# Fitting a helical minibinder to a UPF0033 domain

How can a small helical protein cover a surface that mixes oily side chains, charged groups and exposed backbone? Burying nonpolar atoms is generally favorable, but polar atoms stripped of water need new partners. The site considered here, on a bacterial UPF0033 domain-containing protein, poses this problem across two helices and a neighboring loop.

Target sequence: MILTRPLPADESLDTRGLYCPLPVVKTAERMKELQDGTLLEVLSDDAGIEADLPAWCAGFGHEYLGSFRDGGQWRLYVRKKMVD

Starting binder, 93 residues: SGLSAEELIEALLEILREALENGDPEEQYEKMKPVLEEMAKNEDMPEEQREAARRHLEVEKPDLEGIKVMIFMLIGPKGRKRMKEILKEEENQ

The two are predicted to dock like this:
């Protein structure tokens, strides 16, 4: 989902300058430190991230809220998996 | 000759299973490295997967979640369905 405005995230992770798999690896590592329900903003300029991060969220049970195109880069929003 | 693309993907899925059972990501990443090296050189694999394998060799000491991400990113849509099944089986253990 492409957002028209950035979301007010609880945390931000800068992965700009990194390429697959590193933006997603670092997101997964950061998720370990977050409480369930935390909204994380991921910064990336990797061309594949718009496909990769939603796919990873779907595969691992995290919520993908969308991405905002900010100039030449992406601000992507993911929510840490809620304990069921 | 070497392993086929499908055999290399199956090797990664087996590494995933072992990582889930014993929980030692350092040991499992060491097992991944020769598979990644073979994937990077395997002409039967799409160039995107070969490039991904080369970049995976640059990751240092991934934890278990890192291992899962690395495998997920390498094995394509068909392998990802297999991976989801493996992860669901582990949750039921």
């Amino acid at each position: 989902m492409i957002l028209t405005r950035p979301l007010p995230a609880d945390e931000s992770l800068d992965t700009r300058g990194l390429y697959c798999p590193l933006p997603v690896v670092k997101t997964a590592e950061r998720m370990k430190e977050l409480q369930d329900g935390t909204l994380l903003e991921v910064l990336s300029d990797d061309a594949g991230i718009e496909a990769d991060l939603p796919a990873w969220c779907a595969g691992f049970g995290h919520e993908y809220l969308g991405s905002f195109r900010d100039g030449g880069q992406w601000r992507l929003y993911v929510r840490k998996k809620m304990v069921d | 000759s070497g392993l086929s693309a499908e055999e290399l993907i199956e090797a990664l899925l087996e590494i995933l299973r072992e990582a889930l059972e014993n929980g030692d990501p350092e040991e499992q990443y060491e097992k991944m490295k020769p598979v990644l090296e073979e994937m990077a050189k395997n002409e039967d694999m799409p160039e995107e997967q070969r490039e991904a394998a080369r970049r995976h060799l640059e990751v240092e000491k991934p934890d278990l979640e890192g291992i899962k991400v690395m495998i997920f990113m390498l094995i394509g849509p068909k392998g990802r369905k297999r991976m989801k099944e493996i992860l669901k089986e582990e949750e039921n253990q």

No experiments were used, so all structures and binding effects are computational predictions.

The binder faces the site with helices 3, 4 and 5. Each variant is made from the best design so far, the current lead, and compared with it. Swaps always refer to the binder, and target residues are identified as such.

## Helix 5 and the target loop

The first variant combines K84P and L87A in helix 5, where K84 grazes target A58 and G59, and L87 rests against target F60. The predicted call is no real difference, and the starting design remains the lead. Neither new residue keeps a steady contact, which suggests that this design depends little on the old ones.

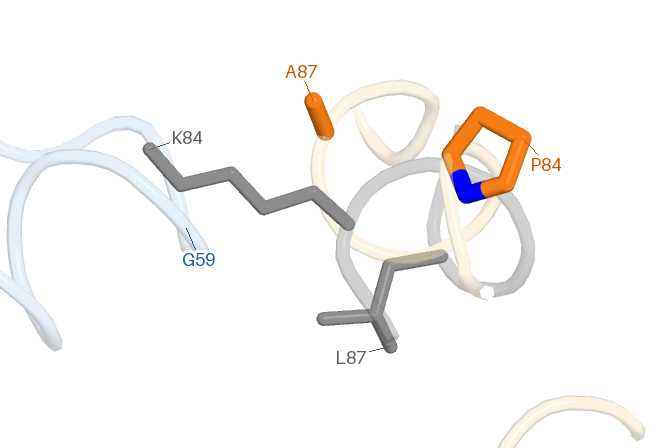
K84P and L87A near target G59, with the old binder laid onto the new pose, old side chains in gray, new ones in orange and the target in blue. Each close-up shows one of several predicted models, with close polar atoms joined by dashes; a bond that most other predictions lack is treated as absent in the text.

R55E changes a helix 3 residue lying against target Y19, while M83V changes a helix 5 residue touching target F60. Given these swaps, the variant is expected to fall short of the lead in binding. It cannot be placed reliably on the target. Replacing arginine with an acid beside the target loop may be responsible, but the two effects cannot be separated.

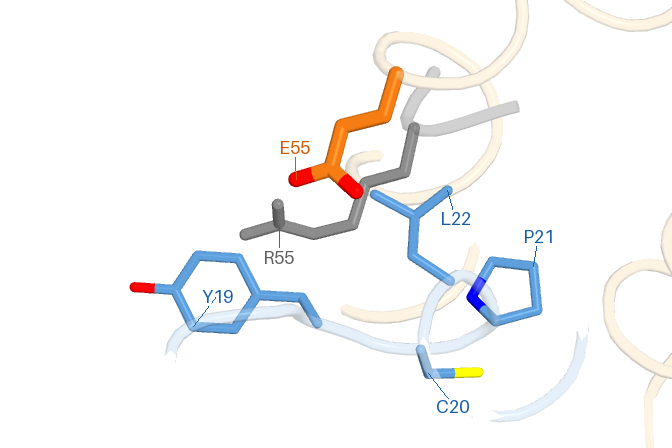
R55E beside target Y19, C20, P21 and L22.

K84E reverses the charge of the lysine that skims target A58 and G59. Its predicted effect on binding is about neutral, and it is not kept. The glutamate settles against target G59, so the sign of the charge seems to matter little here.

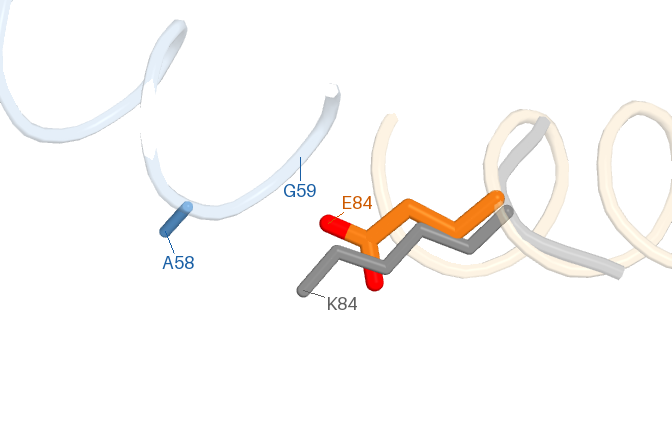
K84E beside target A58 and G59.

## Helix 4 and its neighbors

M73W enlarges a helix 4 side chain that meets target D52, and K84I replaces the lysine near target A58 and G59. The computed call is much worse, with no dependable binding arrangement. Since position 84 has tolerated very different residues, the likelier cause is a rigid indole that cannot fit where flexible methionine does.

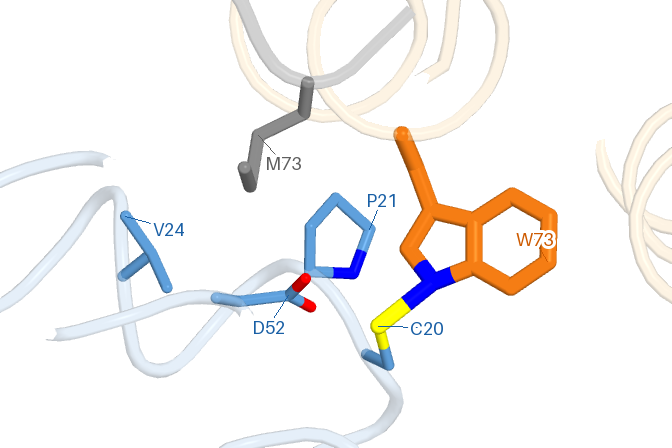
M73W among target C20, P21, V24 and D52.

The next variant pairs V69L with R80Q. V69 nestles among target V24, V25 and W56, whereas R80, in helix 5, only brushes target A55. With both swaps, binding is expected to fall far short of the lead's, and the binder's placement becomes uncertain. Leucine may overfill a space suited to valine, although R80Q could contribute.

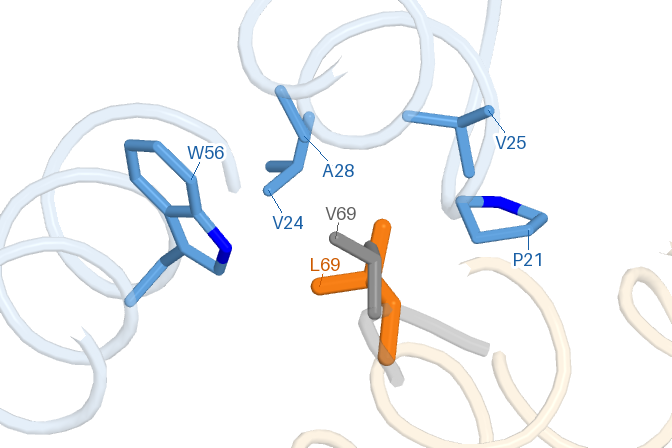
V69L with target P21, V24, V25, A28 and W56.

E43P alters a loop residue with no steady target contact, and G66I adds a side chain where helix 4 only just reaches target V25. The predicted effect is strongly positive, and this variant becomes the current lead.

I66 lies against target A28 and E29, while P43 makes no lasting contact. Elsewhere, R55 gains a hydrogen bond to the backbone of target C20, V59 reaches target V25, and V69 exchanges target V24 for target F60. Binder D63 also loses its close approach to the like charge of target E29. Isoleucine plausibly fills a gap and adjusts how the binder sits, though proline may help by stiffening its loop.

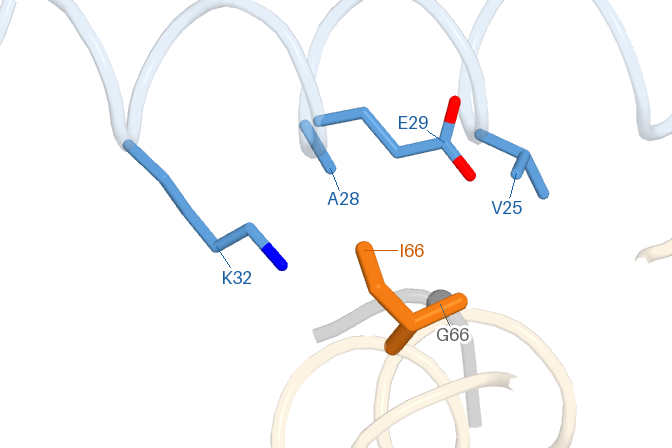
G66I facing target V25, A28, E29 and K32.

I66V shortens the side chain against target A28 and E29, and F72Y adds a hydroxyl to the helix 4 ring touching target A55, W56 and F60. The predicted call is worse. V66 only grazes target V25 and E29. Y72 hydrogen-bonds to the backbone of target A55 and touches target G59 and F60, but leaves target W56. The new bond apparently does not repay the nonpolar contact lost at the two positions.

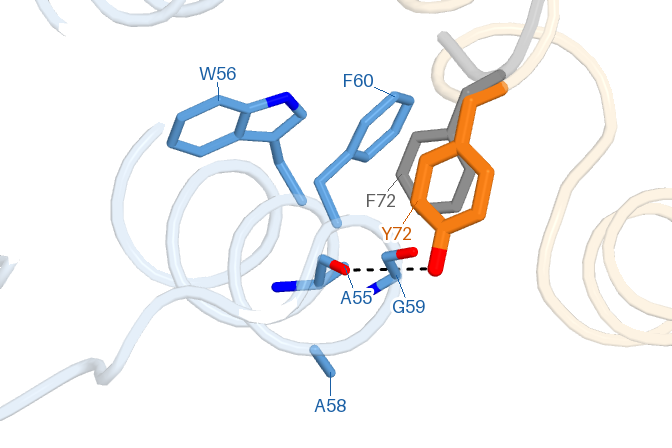
F72Y beside target A55, W56, A58, G59 and F60.

R55L replaces the arginine that meets target Y19 and bonds to the target C20 backbone, while K68L replaces a helix 4 lysine lying along target F60. Given this pair, the variant is expected to bind far less well than the lead. L68 still meets target F60, but L55 makes only glancing contact with target C20 and P21. Leucine's side chain cannot donate a hydrogen bond, which probably explains part of the loss.

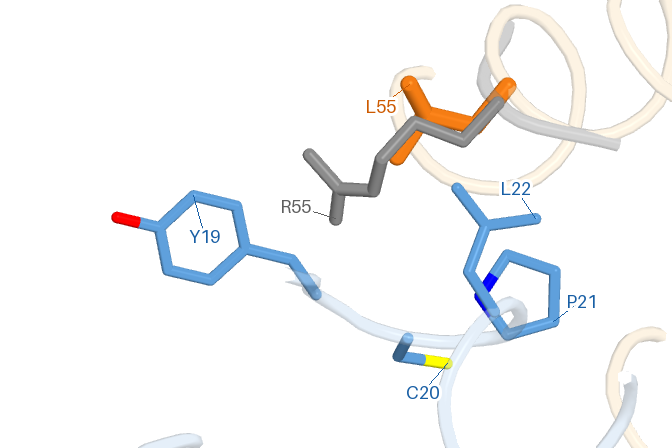
R55L beside target Y19, C20, P21 and L22.

I66M and K68H change the residues that contact target A28 and E29, and target F60, respectively. Their modelled effect on binding is strongly negative. No reliable complex emerges, so contacts cannot explain the result. Methionine may lack the branched shape that suits position 66, or histidine may be a poor substitute for lysine's long chain.

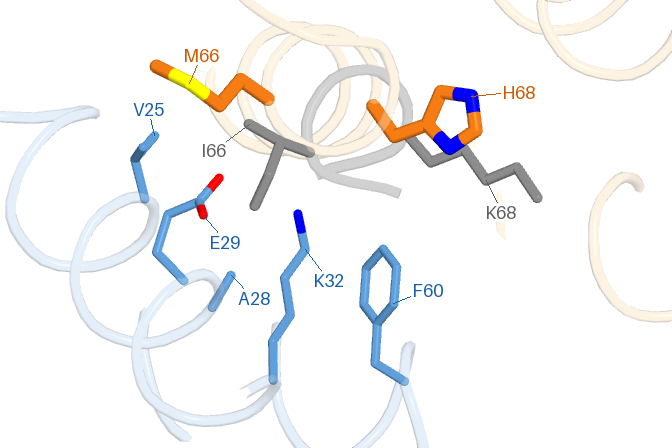
I66M and K68H with target V25, A28, E29, K32 and F60.

I66V again trims the residue against target A28 and E29, now alongside K78E, at a helix 5 position without steady target contact. The computed call is much worse. V66 shifts to target V25, while V59 loses that same residue and V69 loses target F60. Both variants carrying V66 fare poorly, suggesting that isoleucine's extra carbon matters. E78 stays off the target, though its reversed charge could act indirectly.

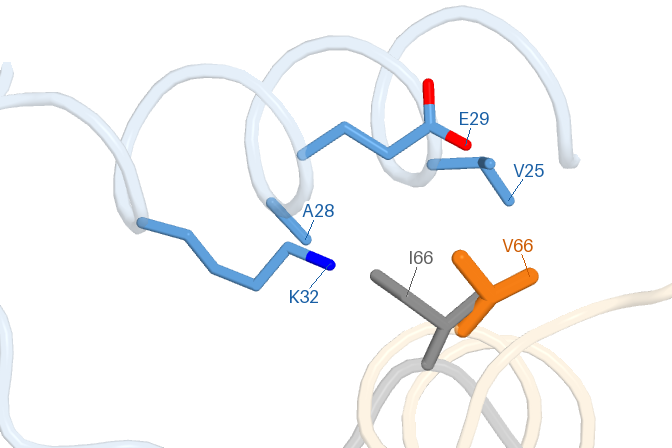
I66V facing target V25, A28, E29 and K32.

## Helix 3 and the center of the site

E48R reverses a charge in helix 3, at a residue with no stable target contact. Given this swap, the variant is expected to surpass the lead in binding, and it is carried forward. R48 has no stable contact either, so direct interactions do not explain the gain. Longer-range attraction to acidic target residues is one possibility.

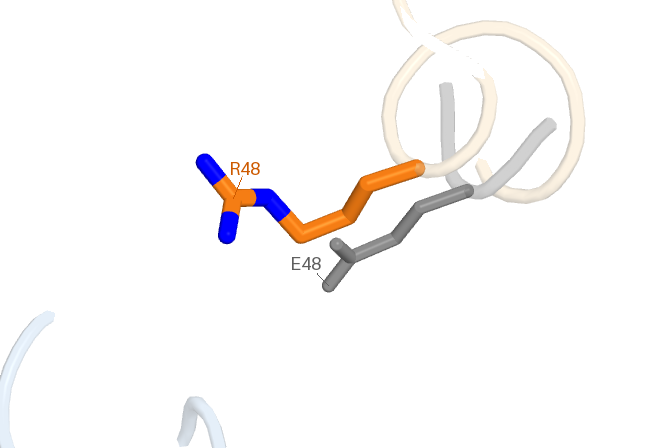
E48R, with no target residue near enough to be drawn.

In this lead, A52 of helix 3 touches target C20, and V69 sits against target V25, W56 and F60. The predicted effect of A52R with V69K is strongly negative, and the binder has no well-defined position. Both swaps put long, charged side chains where small nonpolar ones fit, so crowding and charge burial are likely penalties.

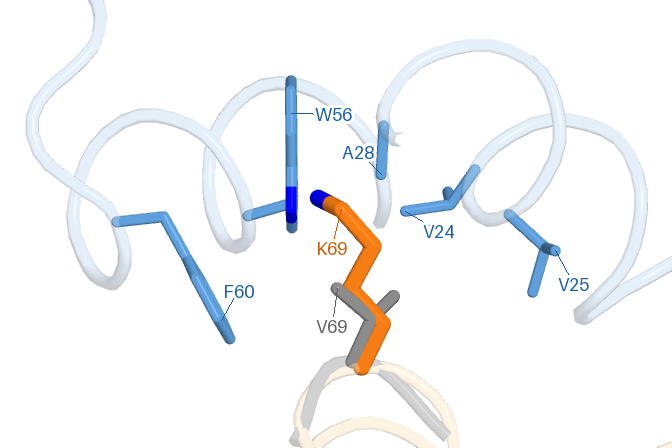
V69K among target V24, V25, A28, W56 and F60, with the variant laid onto the earlier design's pose.

R55N alone shortens the residue that lies against target Y19 and bonds to the target C20 backbone. The predicted call is worse, so arginine stays. N55 preserves the hydrogen bond but gives up the tyrosine contact. That loss may account for the decline, despite a new salt bridge between R48 and target D46.

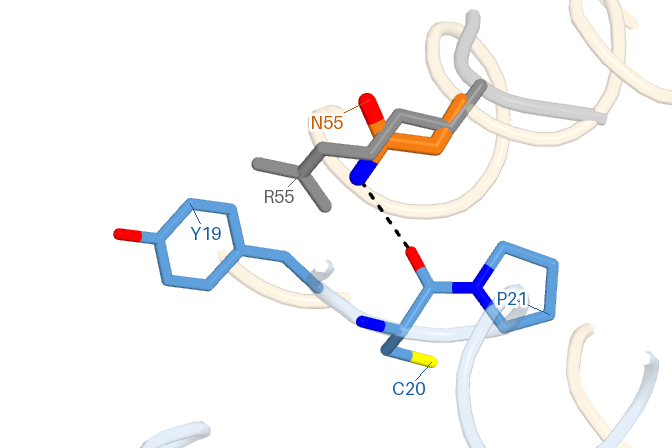
R55N near target Y19, C20 and P21.

H56A removes a helix 3 ring resting on target P21, and M83V shortens a residue that now only brushes target F60. With these swaps, the variant is expected to bind better, and it becomes the current lead.

A56 scarcely reaches target P21, and V83 has no steady contact. However, R48 forms a salt bridge with target D52, E65 meets target K32, and V69 regains target V24. Smaller side chains may let their neighbors settle more closely, although neither swap can be credited alone.

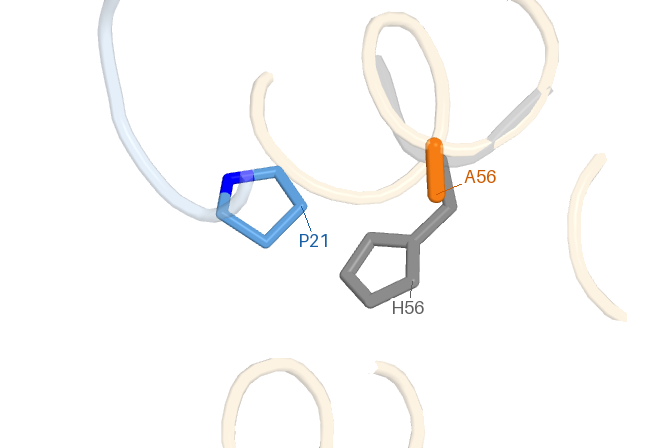
H56A beside target P21.

## Around the target's aromatic residues

K84L and L87I alter helix 5, where K84 now contacts target G59 and L87 contacts target F60. The computed effect on binding is positive, and both swaps are kept. L84 spans target G59 and F60, and I87 stays on the ring, although E65 loses target K32. Fuller nonpolar coverage of target F60 is a reasonable explanation.

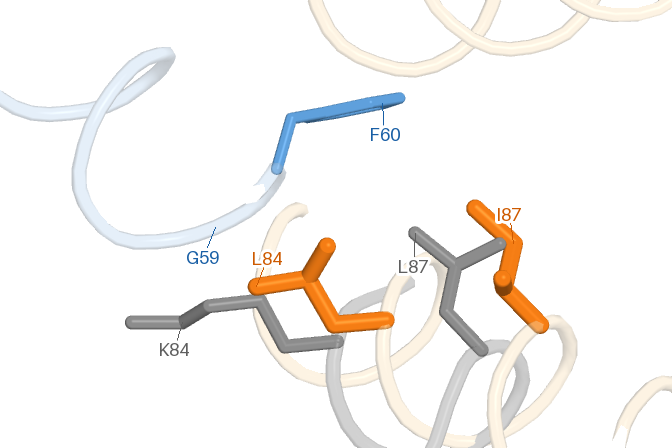
K84L and L87I beside target G59 and F60.

E65K reverses a helix 4 charge beside target F60, while F72E puts an acid in place of the ring against target A55, W56 and F60. The predicted call is much worse. K65 retains its contact, but E72 merely grazes target W56, and L84 loses target G59 and F60. The likely main cause is that a carboxylate cannot replace a phenyl ring on this nonpolar surface.

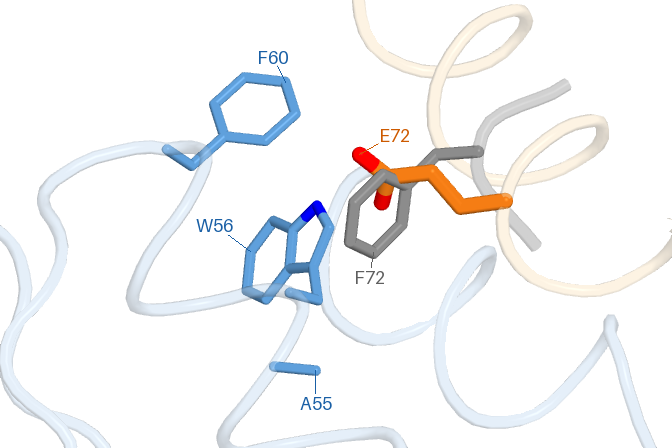
F72E facing target A55, W56 and F60.

R55N recurs in the current lead, where arginine touches target Y19 and L22 and bonds to the target C20 backbone. Given this swap, the variant is expected to roughly equal the lead, which stays unchanged. N55 hydrogen-bonds to the backbone of both target Y19 and C20 and keeps target L22, while A56 closes against target P21. These contacts may offset the shorter side chain, illustrating how a swap's cost can depend on its surroundings.

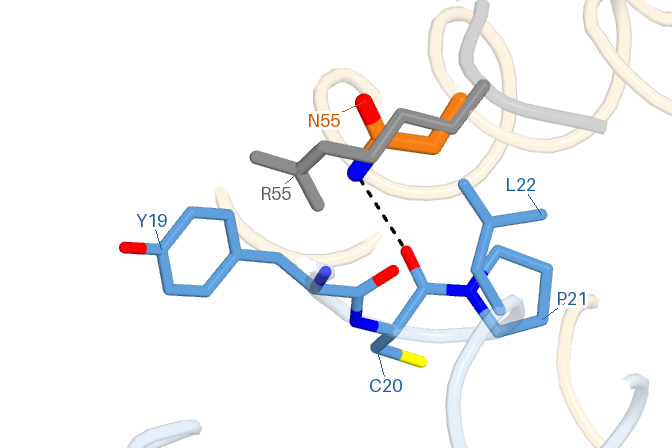
R55N with target Y19, C20, P21 and L22.

## The whole interface

The best design carries E43P, E48R, H56A, G66I, M83V, K84L and L87I. It is predicted to bind far better than the starting design, and its interface is modelled with confidence.

Final binder: SGLSAEELIEALLEILREALENGDPEEQYEKMKPVLEEMAKNPDMPERQREAARRALEVEKPDLEIIKVMIFMLIGPKGRKRVLEIIKEEENQ

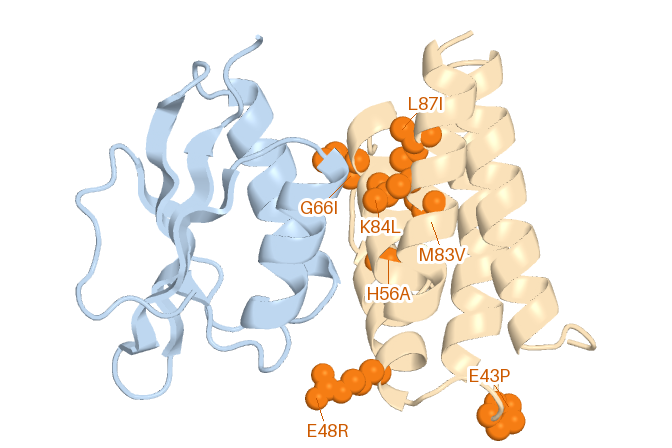
The final complex, with the target in pale blue, the binder in pale orange and side chains that differ from the start as orange spheres.

The predictions favor a closely fitted nonpolar face on helix 4: isoleucine at 66 against target A28 and E29, compact valine at 69 among target V24, V25, A28, W56 and F60, phenylalanine at 72 against target A55, W56 and F60, and flexible methionine at 73 beside target P21, V24 and D52. Aliphatic L84 and I87 join E65 and K68 around target F60.

At the target loop, they favor a small residue at 52 and a hydrogen-bond donor at 55 for the target C20 backbone. Arginine serves there, and asparagine matches it in only one of two settings. Salt bridges from D63 to target K32 and from R80 to target D52 complete the modelled interface, and arginine is preferred to glutamate at 48.

The predictions argue against extra bulk at 69 or 73, charge at 69 or 72, a hydroxyl on the ring at 72, valine or methionine at 66, and side chains at 55 that cannot donate a hydrogen bond. These warnings come from paired swaps, so each is an inference about its position.